Researcher: How can a nanobody cover a protein surface where greasy, aromatic side chains lie among charged groups and backbone atoms that need polar partners? The target here is a protein adenylyltransferase.

Its sequence is: MHPVIREKIPEIGRIAARHRVKRLGVFGSATGDRFDPASSDIDFVVEFEPMAPVEHARAYFGLAEDLARAFGREVDLVELSAVRNPFFRRSVEETCRDIYAVA

The starting nanobody is: QVQLVESGGGLVQAGGSLRLSCAASGFTDDLIFVAWFRRAPGKEREFVAAIDLRSDSTFYTDSVKGRFTISRDHAKNTVSLQMNSLRPEDTAVYYCATNNVVDGKVYWGQGTRVTVSA

Computed backbone of the complex, before any changes:
């Protein structure tokens, strides 16, 4: 995991808790040596606590916005249960590294 | 791959109405939610309304309930925000946002300015 992400784990934890996140991970280039801190996208994978649809929509878009602000760039925010493409789902599962979880 | 274009912003007097539109291009059948956010000068972007594209269920922040209506036009592949009884505090740049189940990305539009004069 690239140091720029590791250094922000406390802030990410506060953001995740604010949006009722159960688990948050990174995947793709953020987990490898090829991550460019100036230009690479940061790919997040998220699982939320159970919530009503209105809370879910607010949490999803609010989390994406807060993470983008924290890193100064747009982020990708994937919810595996919503992904219909099985090859993409498998790719995320194979590369994911958790950075926040509620015990 | 998904591009969002907002339209319908403008200047309107308090008590007036505007209708915003959000048009999506690309893989629109892969979208789950469309949401409207707004950002007033000097403030953080805040949630306004959302529609679940699978069930057509709609959701609103308390300050706009009864005044704003989010709706979907299946034929035009657009989502609209009808804003009635506008107040000066509704002045903001309005953004639509969506999420795509194929690539998992959040997409934001460029925003459309709404100014409500007293």
């Amino acid at each position: 995991m690239h140091p720029v992400i590791r250094e922000k784990i406390p802030e990410i934890g506060r953001i995740a808790a604010r949006h009722r996140v159960k688990r948050l991970g990174v995947f793709g280039s953020a987990t490898g040596d090829r991550f460019d801190p100036a230009s690479s996208d940061i790919d997040f994978v998220v699982e939320f606590e159970p919530m009503a649809p209105v809370e879910h929509a607010r949490a999803y878009f609010g989390l994406a916005e807060d993470l983008a602000r924290a890193f100064g760039r747009e982020v990708d925010l994937v919810e595996l249960s919503a992904v219909r493409n099985p090859f993409f789902r498998r790719s995320v599962e194979e590369t994911c590294r958790d950075i926040y979880a509620v015990a | 791959q998904v591009q969002l274009v907002e339209s319908g912003g403008g200047l309107v007097q308090a008590g007036g109405s505007l209708r915003l539109s959000c048009a999506a291009s690309g893989f629109t059948d892969d979208l789950i939610f469309v949401a409207w956010f707004r950002r007033a000068p000097g403030k953080e972007r805040e949630f306004v309304a959302a529609i679940d594209l699978r069930s057509d269920s709609t959701f609103y922040t308390d300050s706009v309930k009864g005044r704003f209506t989010i709706s979907r036009d299946h034929a035009k592949n657009t989502v609209s925000l009808q804003m009635n009884s506008l107040r000066p505090e509704d002045t903001a740049v309005y953004y639509c946002a969506t999420n795509n189940v194929v690539d998992g990305k959040v997409y934001w539009g460029q925003g459309t300015r709404v100014t409500v004069s007293a």

Modeller: It has to shield the greasy parts from water without leaving the polar ones unsatisfied. All the structures here are predicted, and the binding verdicts are computed from their interfaces rather than measured. Numbering runs sequentially along each chain, without an antibody scheme. Each trial is compared with the baseline, the best design so far.

Researcher: Does G104P tend to improve or spoil binding?

Modeller: It tends to spoil predicted binding. Gly104, in the binder's CDR3 loop, forms a backbone-to-backbone hydrogen bond with Leu77 in a target strand. The proline variant cannot be placed confidently. Glycine probably allows a close approach or backbone shape that this bond needs, and it stays.

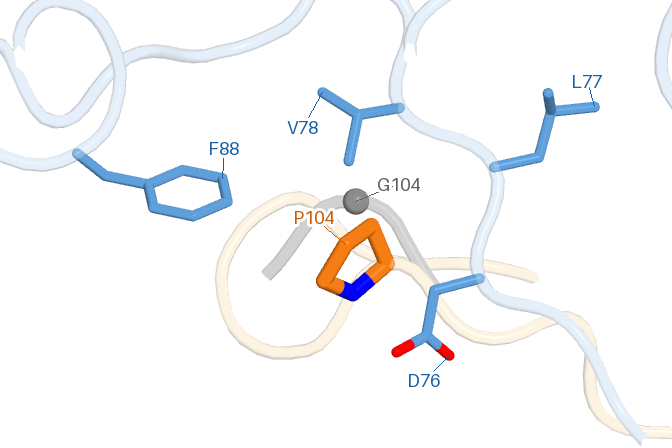
G104P beside target Asp76, Leu77, Val78 and Phe88, with the old residue gray, the new one orange and the target's residues blue. In every panel, a dashed line is a polar contact in that particular model; only those that persist from model to model count as bonds in the text.

Researcher: Does V106I cost us anything in binding?

Modeller: No, modelled binding holds. Val106 in CDR3 rests against target Tyr60, Phe61 and Ala64 along a helix. Isoleucine loses Ala64 but keeps both aromatic rings, which suggests that either branched hydrocarbon covers them adequately. The baseline keeps valine.

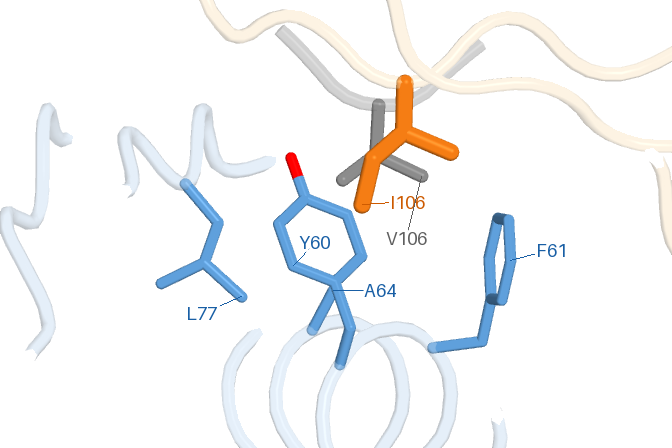
V106I with target Tyr60, Phe61, Ala64 and Leu77.

Researcher: True or false: R54L would cost the binder some binding.

Modeller: True, a loss is predicted. Arg54 in CDR2 only grazes target Arg84, and with leucine there is no reliable placement. Removing a positive charge near another might seem helpful, so the contacts do not explain this result. The binder keeps Arg54.

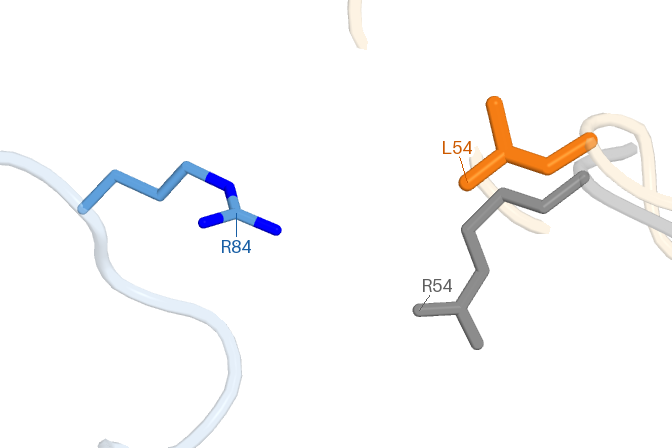
R54L near target Arg84.

Researcher: Rank D103T against the baseline: which binds more strongly?

Modeller: The variant is predicted to be stronger and becomes the baseline. Asp103 in CDR3 skims target Val78 and Phe88, while threonine skims Asp76 and Val78. Elsewhere, binder Phe47 gains target Val54 and Ala57, binder Trp108 gains target Phe61, and binder Phe33 loses target Ala57. Shedding a negative charge near an acidic strand may be what helps.

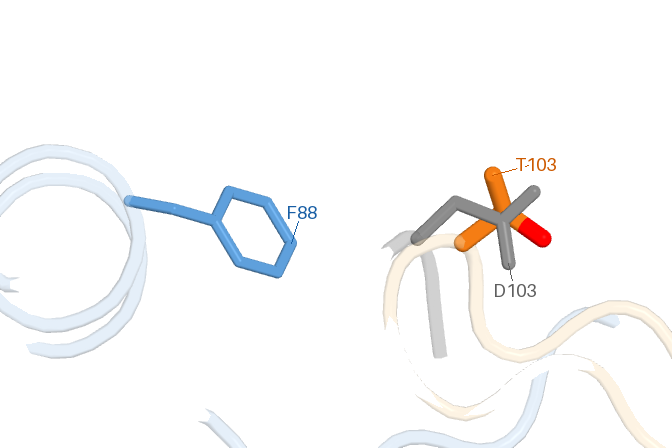
D103T near target Phe88.

Researcher: I need a binder at least as good as the baseline. Does G104V clear that bar?

Modeller: No, its computed binding falls far short. Glycine's backbone bond to target Leu77 gives way to a model with no dependable arrangement. A branched side chain probably cannot be accommodated where CDR3 runs so close to the strand.

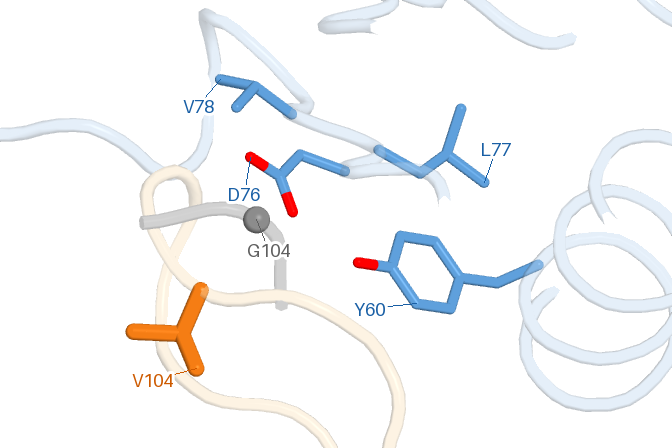
G104V laid onto the earlier design's pose, with target Tyr60, Asp76, Leu77 and Val78.

Researcher: Is F33Y+F59M likely to improve binding or spoil it?

Modeller: It improves predicted binding, and both mutations carry forward. In CDR1, Tyr33 keeps phenylalanine's contact with target Phe61 and also leans against target His56, forming a hydrogen bond to it. In CDR2, Met59 covers target Pro53 and Val54 as phenylalanine does. Packing is lost between binder Arg45 and target Glu65, and between binder Lys105 and target Asp76. The new hydroxyl offers a plausible explanation, but neither mutation can take the credit alone.

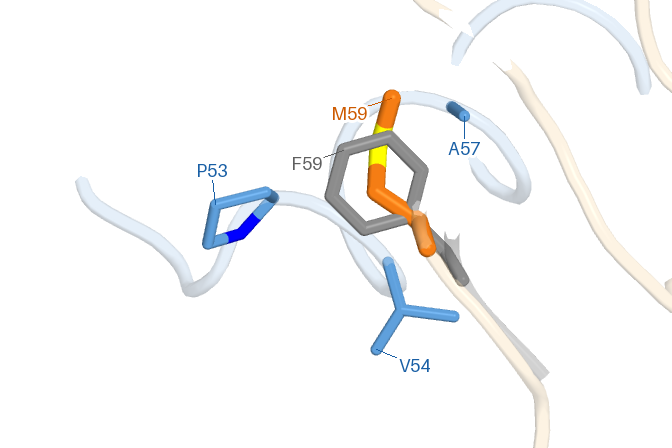
F59M with target Pro53, Val54 and Ala57.

Researcher: Is there any binding cost to Y33V+M59Y?

Modeller: None is predicted. Binder Val33 gives up target His56 and only brushes Phe61, while binder Tyr59 takes over methionine's contacts with target Pro53 and Val54. One change might offset the other, though the contacts do not show how. The baseline retains Tyr33 and Met59.

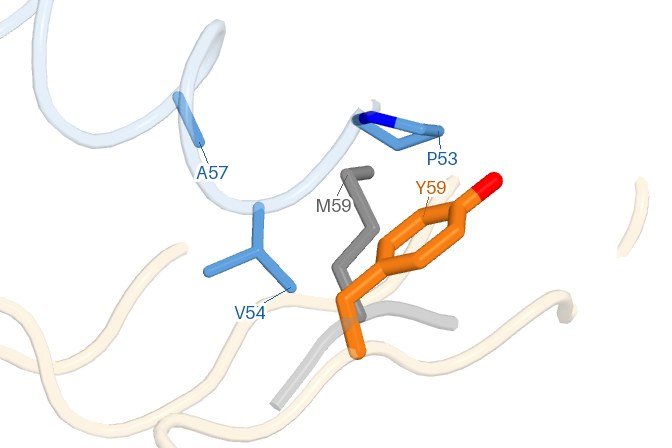
M59Y with target Pro53, Val54 and Ala57.

Researcher: True or false: V101P would weaken binding.

Modeller: False; it gains binding in the model and joins the baseline. Val101 in CDR3 touches target Ala82. Proline keeps that contact, reaches target Tyr60 and makes a backbone-to-backbone hydrogen bond with target Glu79. Proline has no amide hydrogen, so its carbonyl must be the acceptor, and its ring may hold the loop in a suitable shape.

Binder Val102 and Lys105 also settle against target Ala82 and Asp76 respectively, and binder Arg54 no longer sits close to the like charge of target Arg84. In exchange, binder Val106 loses target Ala64 and binder Trp108 loses target Phe61.

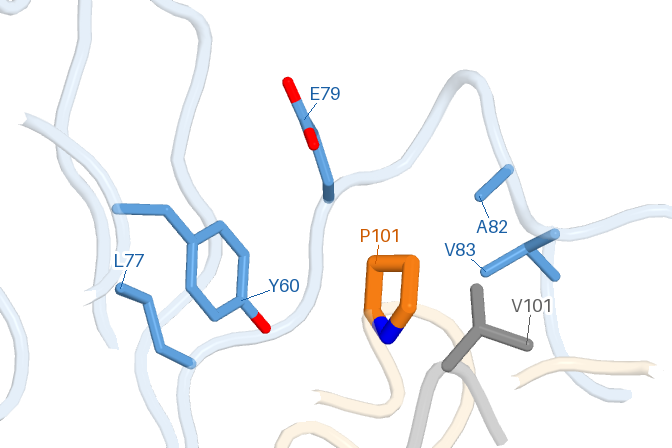
V101P with target Tyr60, Leu77, Glu79, Ala82 and Val83.

Researcher: Which binds more strongly, N99Q+G104R or the baseline?

Modeller: The baseline, by a large predicted margin. In CDR3, Asn99 lies against target Tyr60 and Phe61, and Gly104 bonds to target Leu77. Neither replacement can be positioned with confidence. The earlier glycine substitutions make arginine a suspect, but this trial cannot separate its effect from glutamine's.

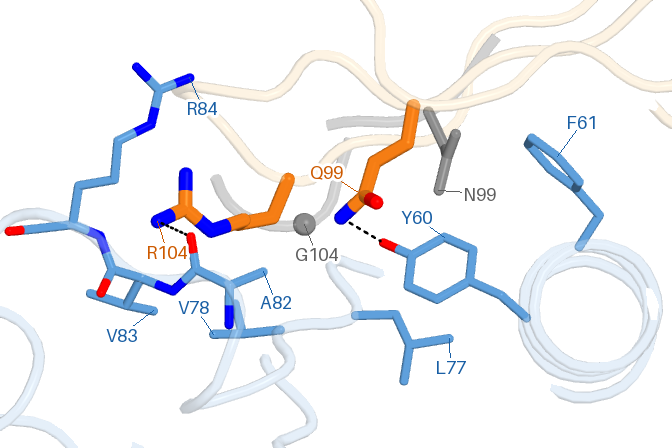
N99Q+G104R with target Tyr60, Phe61, Leu77, Val78, Ala82, Val83 and Arg84.

Researcher: Does I32Q at least match the baseline?

Modeller: Yes, it surpasses it in predicted binding and is carried forward. Ile32 in CDR1 has no consistent target contact, whereas glutamine lightly touches target His56 and Glu79. Binder Phe47 picks up target Ala57, and binder Trp108 regains target Phe61. An amide may suit this polar edge better than a hydrocarbon, although such faint contacts leave the cause uncertain.

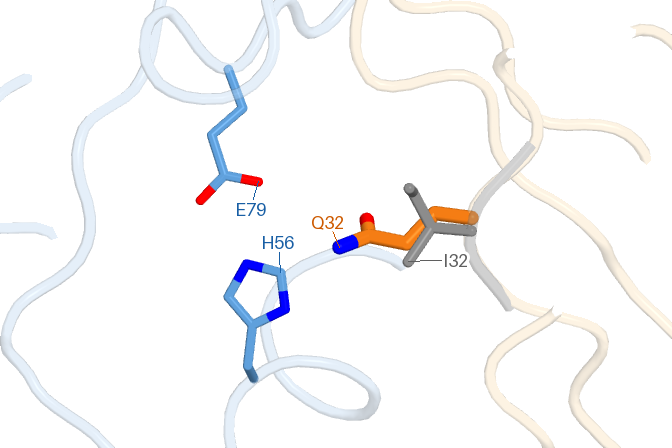
I32Q near target His56 and Glu79.

Researcher: Would Y33L tend to help binding or harm it?

Modeller: It is expected to harm it. Leucine keeps tyrosine's contacts with target Ala57 and Phe61 but loses His56, including the hydrogen bond. CDR3 changes too: Pro101 loses target Tyr60 and its bond to Glu79, and binder Val102 loses target Ala82. Tyrosine may help support this loop arrangement. That could fit the tolerated valine, which comes with M59Y in a binder lacking Pro101.

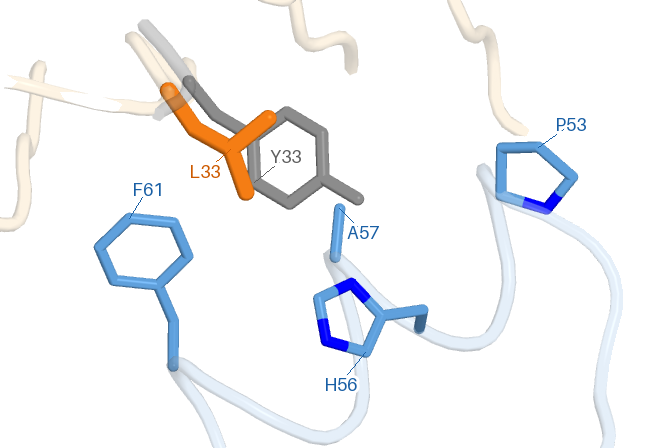
Y33L with target Pro53, His56, Ala57 and Phe61.

Researcher: Do we give up any binding with N100F?

Modeller: Yes, computed binding drops. Asn100 in CDR3 just reaches target Tyr60, and phenylalanine finds no lasting target partner. Its neighbour Pro101 loses target Tyr60, Ala82 and the Glu79 bond, although binder Arg45 gains packing with target Glu65. Asparagine probably matters by shaping the loop, and it stays.

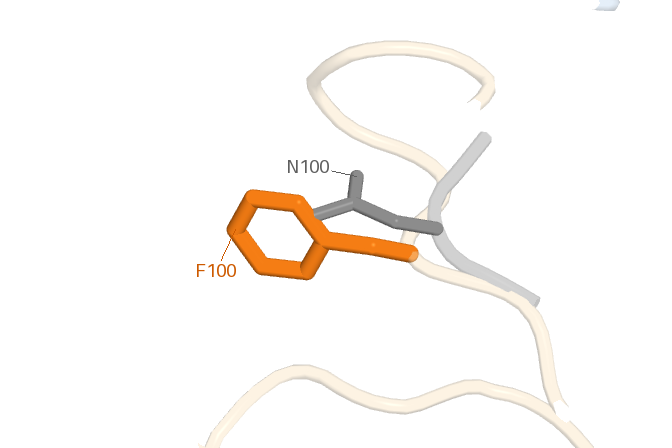
N100F, with no target residue close enough to be drawn.

Researcher: True or false: G104M would sacrifice some binding.

Modeller: True, and the predicted loss is large. Methionine lies against target Tyr60, Val78, Glu79 and Ala82, and a backbone hydrogen bond to Tyr60 replaces glycine's bond to Leu77. The binder shifts: its Phe47 leaves target Val54 and Ala57, and its Met59 trades target Pro53 for Glu55. Binder Tyr33 bonds to the backbone of target Pro53, and binder Arg45 presses against target Glu65. Making room for a side chain apparently costs more than the new contacts repay.

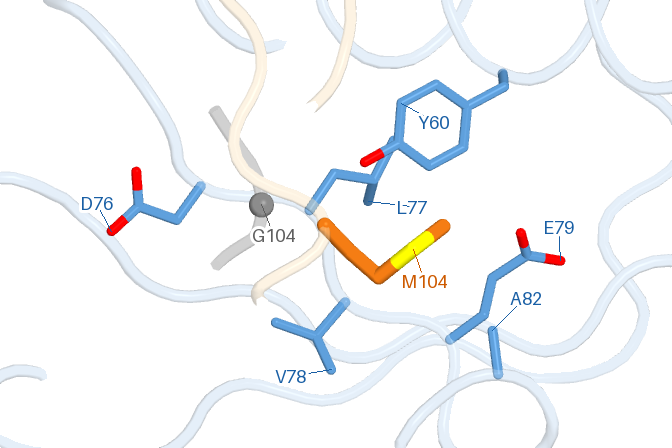
G104M with target Tyr60, Asp76, Leu77, Val78, Glu79 and Ala82.

Researcher: How does K105R rank against the baseline?

Modeller: They look equivalent in predicted binding. Lys105 in CDR3 forms salt bridges with target Asp41 and Asp76 and lies along the latter. Arginine retains only the Asp76 bridge, so a positive charge near that acid may be enough. Lysine stays.

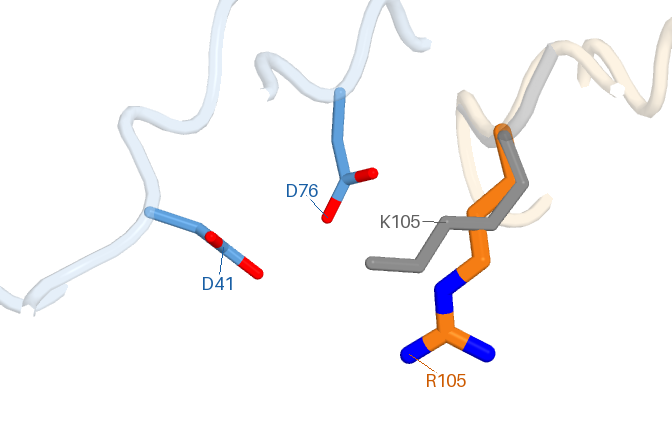
K105R with target Asp41 and Asp76.

Researcher: If the baseline is the bar, does N99F clear it?

Modeller: No, its modelled binding falls short. Phenylalanine keeps asparagine's contacts with target Tyr60 and Phe61 and adds Ala57. However, binder Tyr33 exchanges its packing against target His56 and Phe61 for contact with Pro53 and a bond to that residue's backbone. Binder Phe47 loses target Val54, while binder Glu44 gains a salt bridge to target Arg69. The bulky ring seems to crowd a helix face that is already occupied.

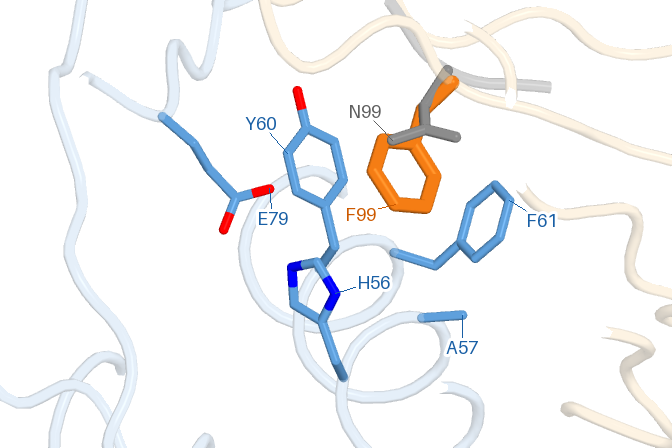
N99F with target His56, Ala57, Tyr60, Phe61 and Glu79.

Researcher: Does Y33I tend to improve or spoil binding?

Modeller: It is predicted to spoil it severely. Isoleucine retains target Phe61 but loses His56 and Ala57. As with leucine, binder Pro101 loses target Tyr60 and Glu79, and binder Val102 loses target Ala82. Binder Arg45 and Val106 gain packing with target Glu65 and Ala64 respectively. This again suggests that tyrosine supports the present CDR3 arrangement. Branching alone is a doubtful explanation, given the earlier valine result.

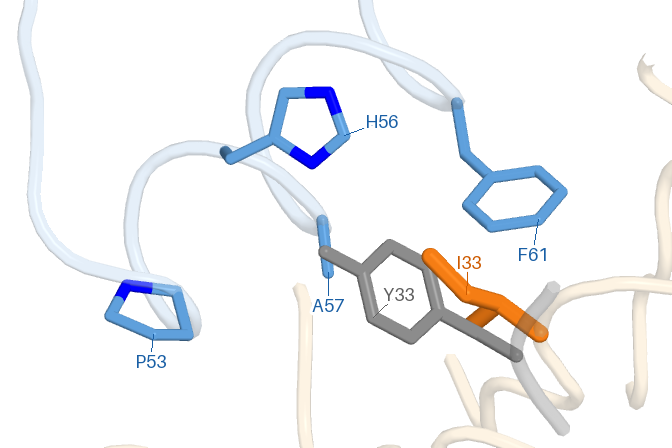
Y33I with target Pro53, His56, Ala57 and Phe61.

Researcher: Does P101L+T103D cost us any binding?

Modeller: Yes, predicted binding weakens, so neither is kept. Leucine only grazes target Ala82 and lacks proline's Tyr60 contact and Glu79 bond. Aspartate, like threonine, skims target Asp76 and Val78. Binder Val102 and Lys105 lose their packing against target Ala82 and Asp76 respectively. A looser loop and charge repulsion could both contribute.

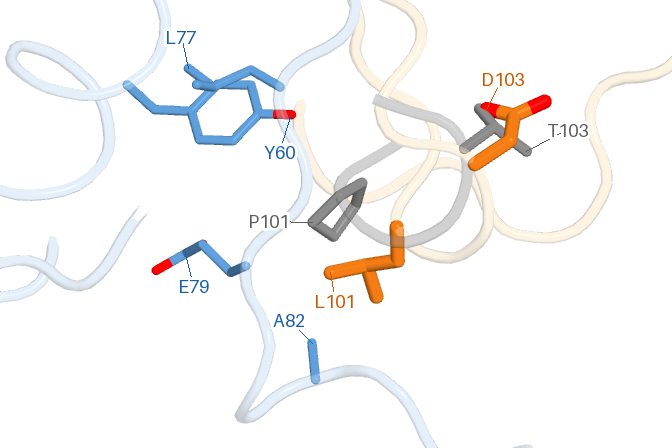
P101L+T103D with target Tyr60, Leu77, Glu79 and Ala82.

Researcher: Which design ranks highest overall?

Modeller: The one carrying I32Q+F33Y+F59M+V101P+D103T. Its predicted binding is far better than the starting design's, and its interface is modelled with confidence.

Its sequence is: QVQLVESGGGLVQAGGSLRLSCAASGFTDDLQYVAWFRRAPGKEREFVAAIDLRSDSTMYTDSVKGRFTISRDHAKNTVSLQMNSLRPEDTAVYYCATNNPVTGKVYWGQGTRVTVSA

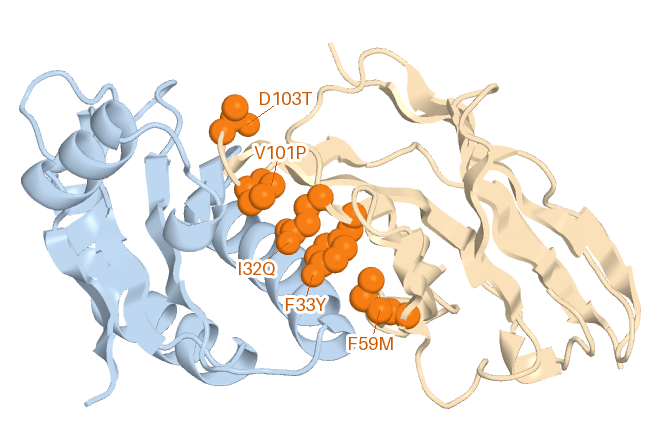
The whole final complex, with the target pale blue, the binder pale orange and the side chains that differ from the start as orange spheres.

Researcher: What does this target want from a binder?

Modeller: The predictions favor a mostly hydrophobic cradle for target Phe61, built from binder Tyr33, Ala35, Phe37, Ala97, Asn99, Val106 and Trp108, with isoleucine also acceptable at 106. Binder Phe47 and Met59 cover the start of that helix, and Tyr33 combines an aromatic ring with a hydrogen bond to target His56. At the polar margins, binder Arg45 pairs with target Glu65, and binder Thr61 bonds to target Arg58.

Along the target strand, they favor backbone pairing through binder Gly104 and Pro101, with binder Val102 against target Ala82. They also favor neutral threonine at binder position 103, lysine or arginine at 105, and polar glutamine at 32.

In this binder, the predictions argue against replacing Gly104, putting a bulky ring at 99 or 100, or exchanging Tyr33 for leucine or isoleucine. They also disfavor leucine at 54, even though the arginine there hardly meets the target.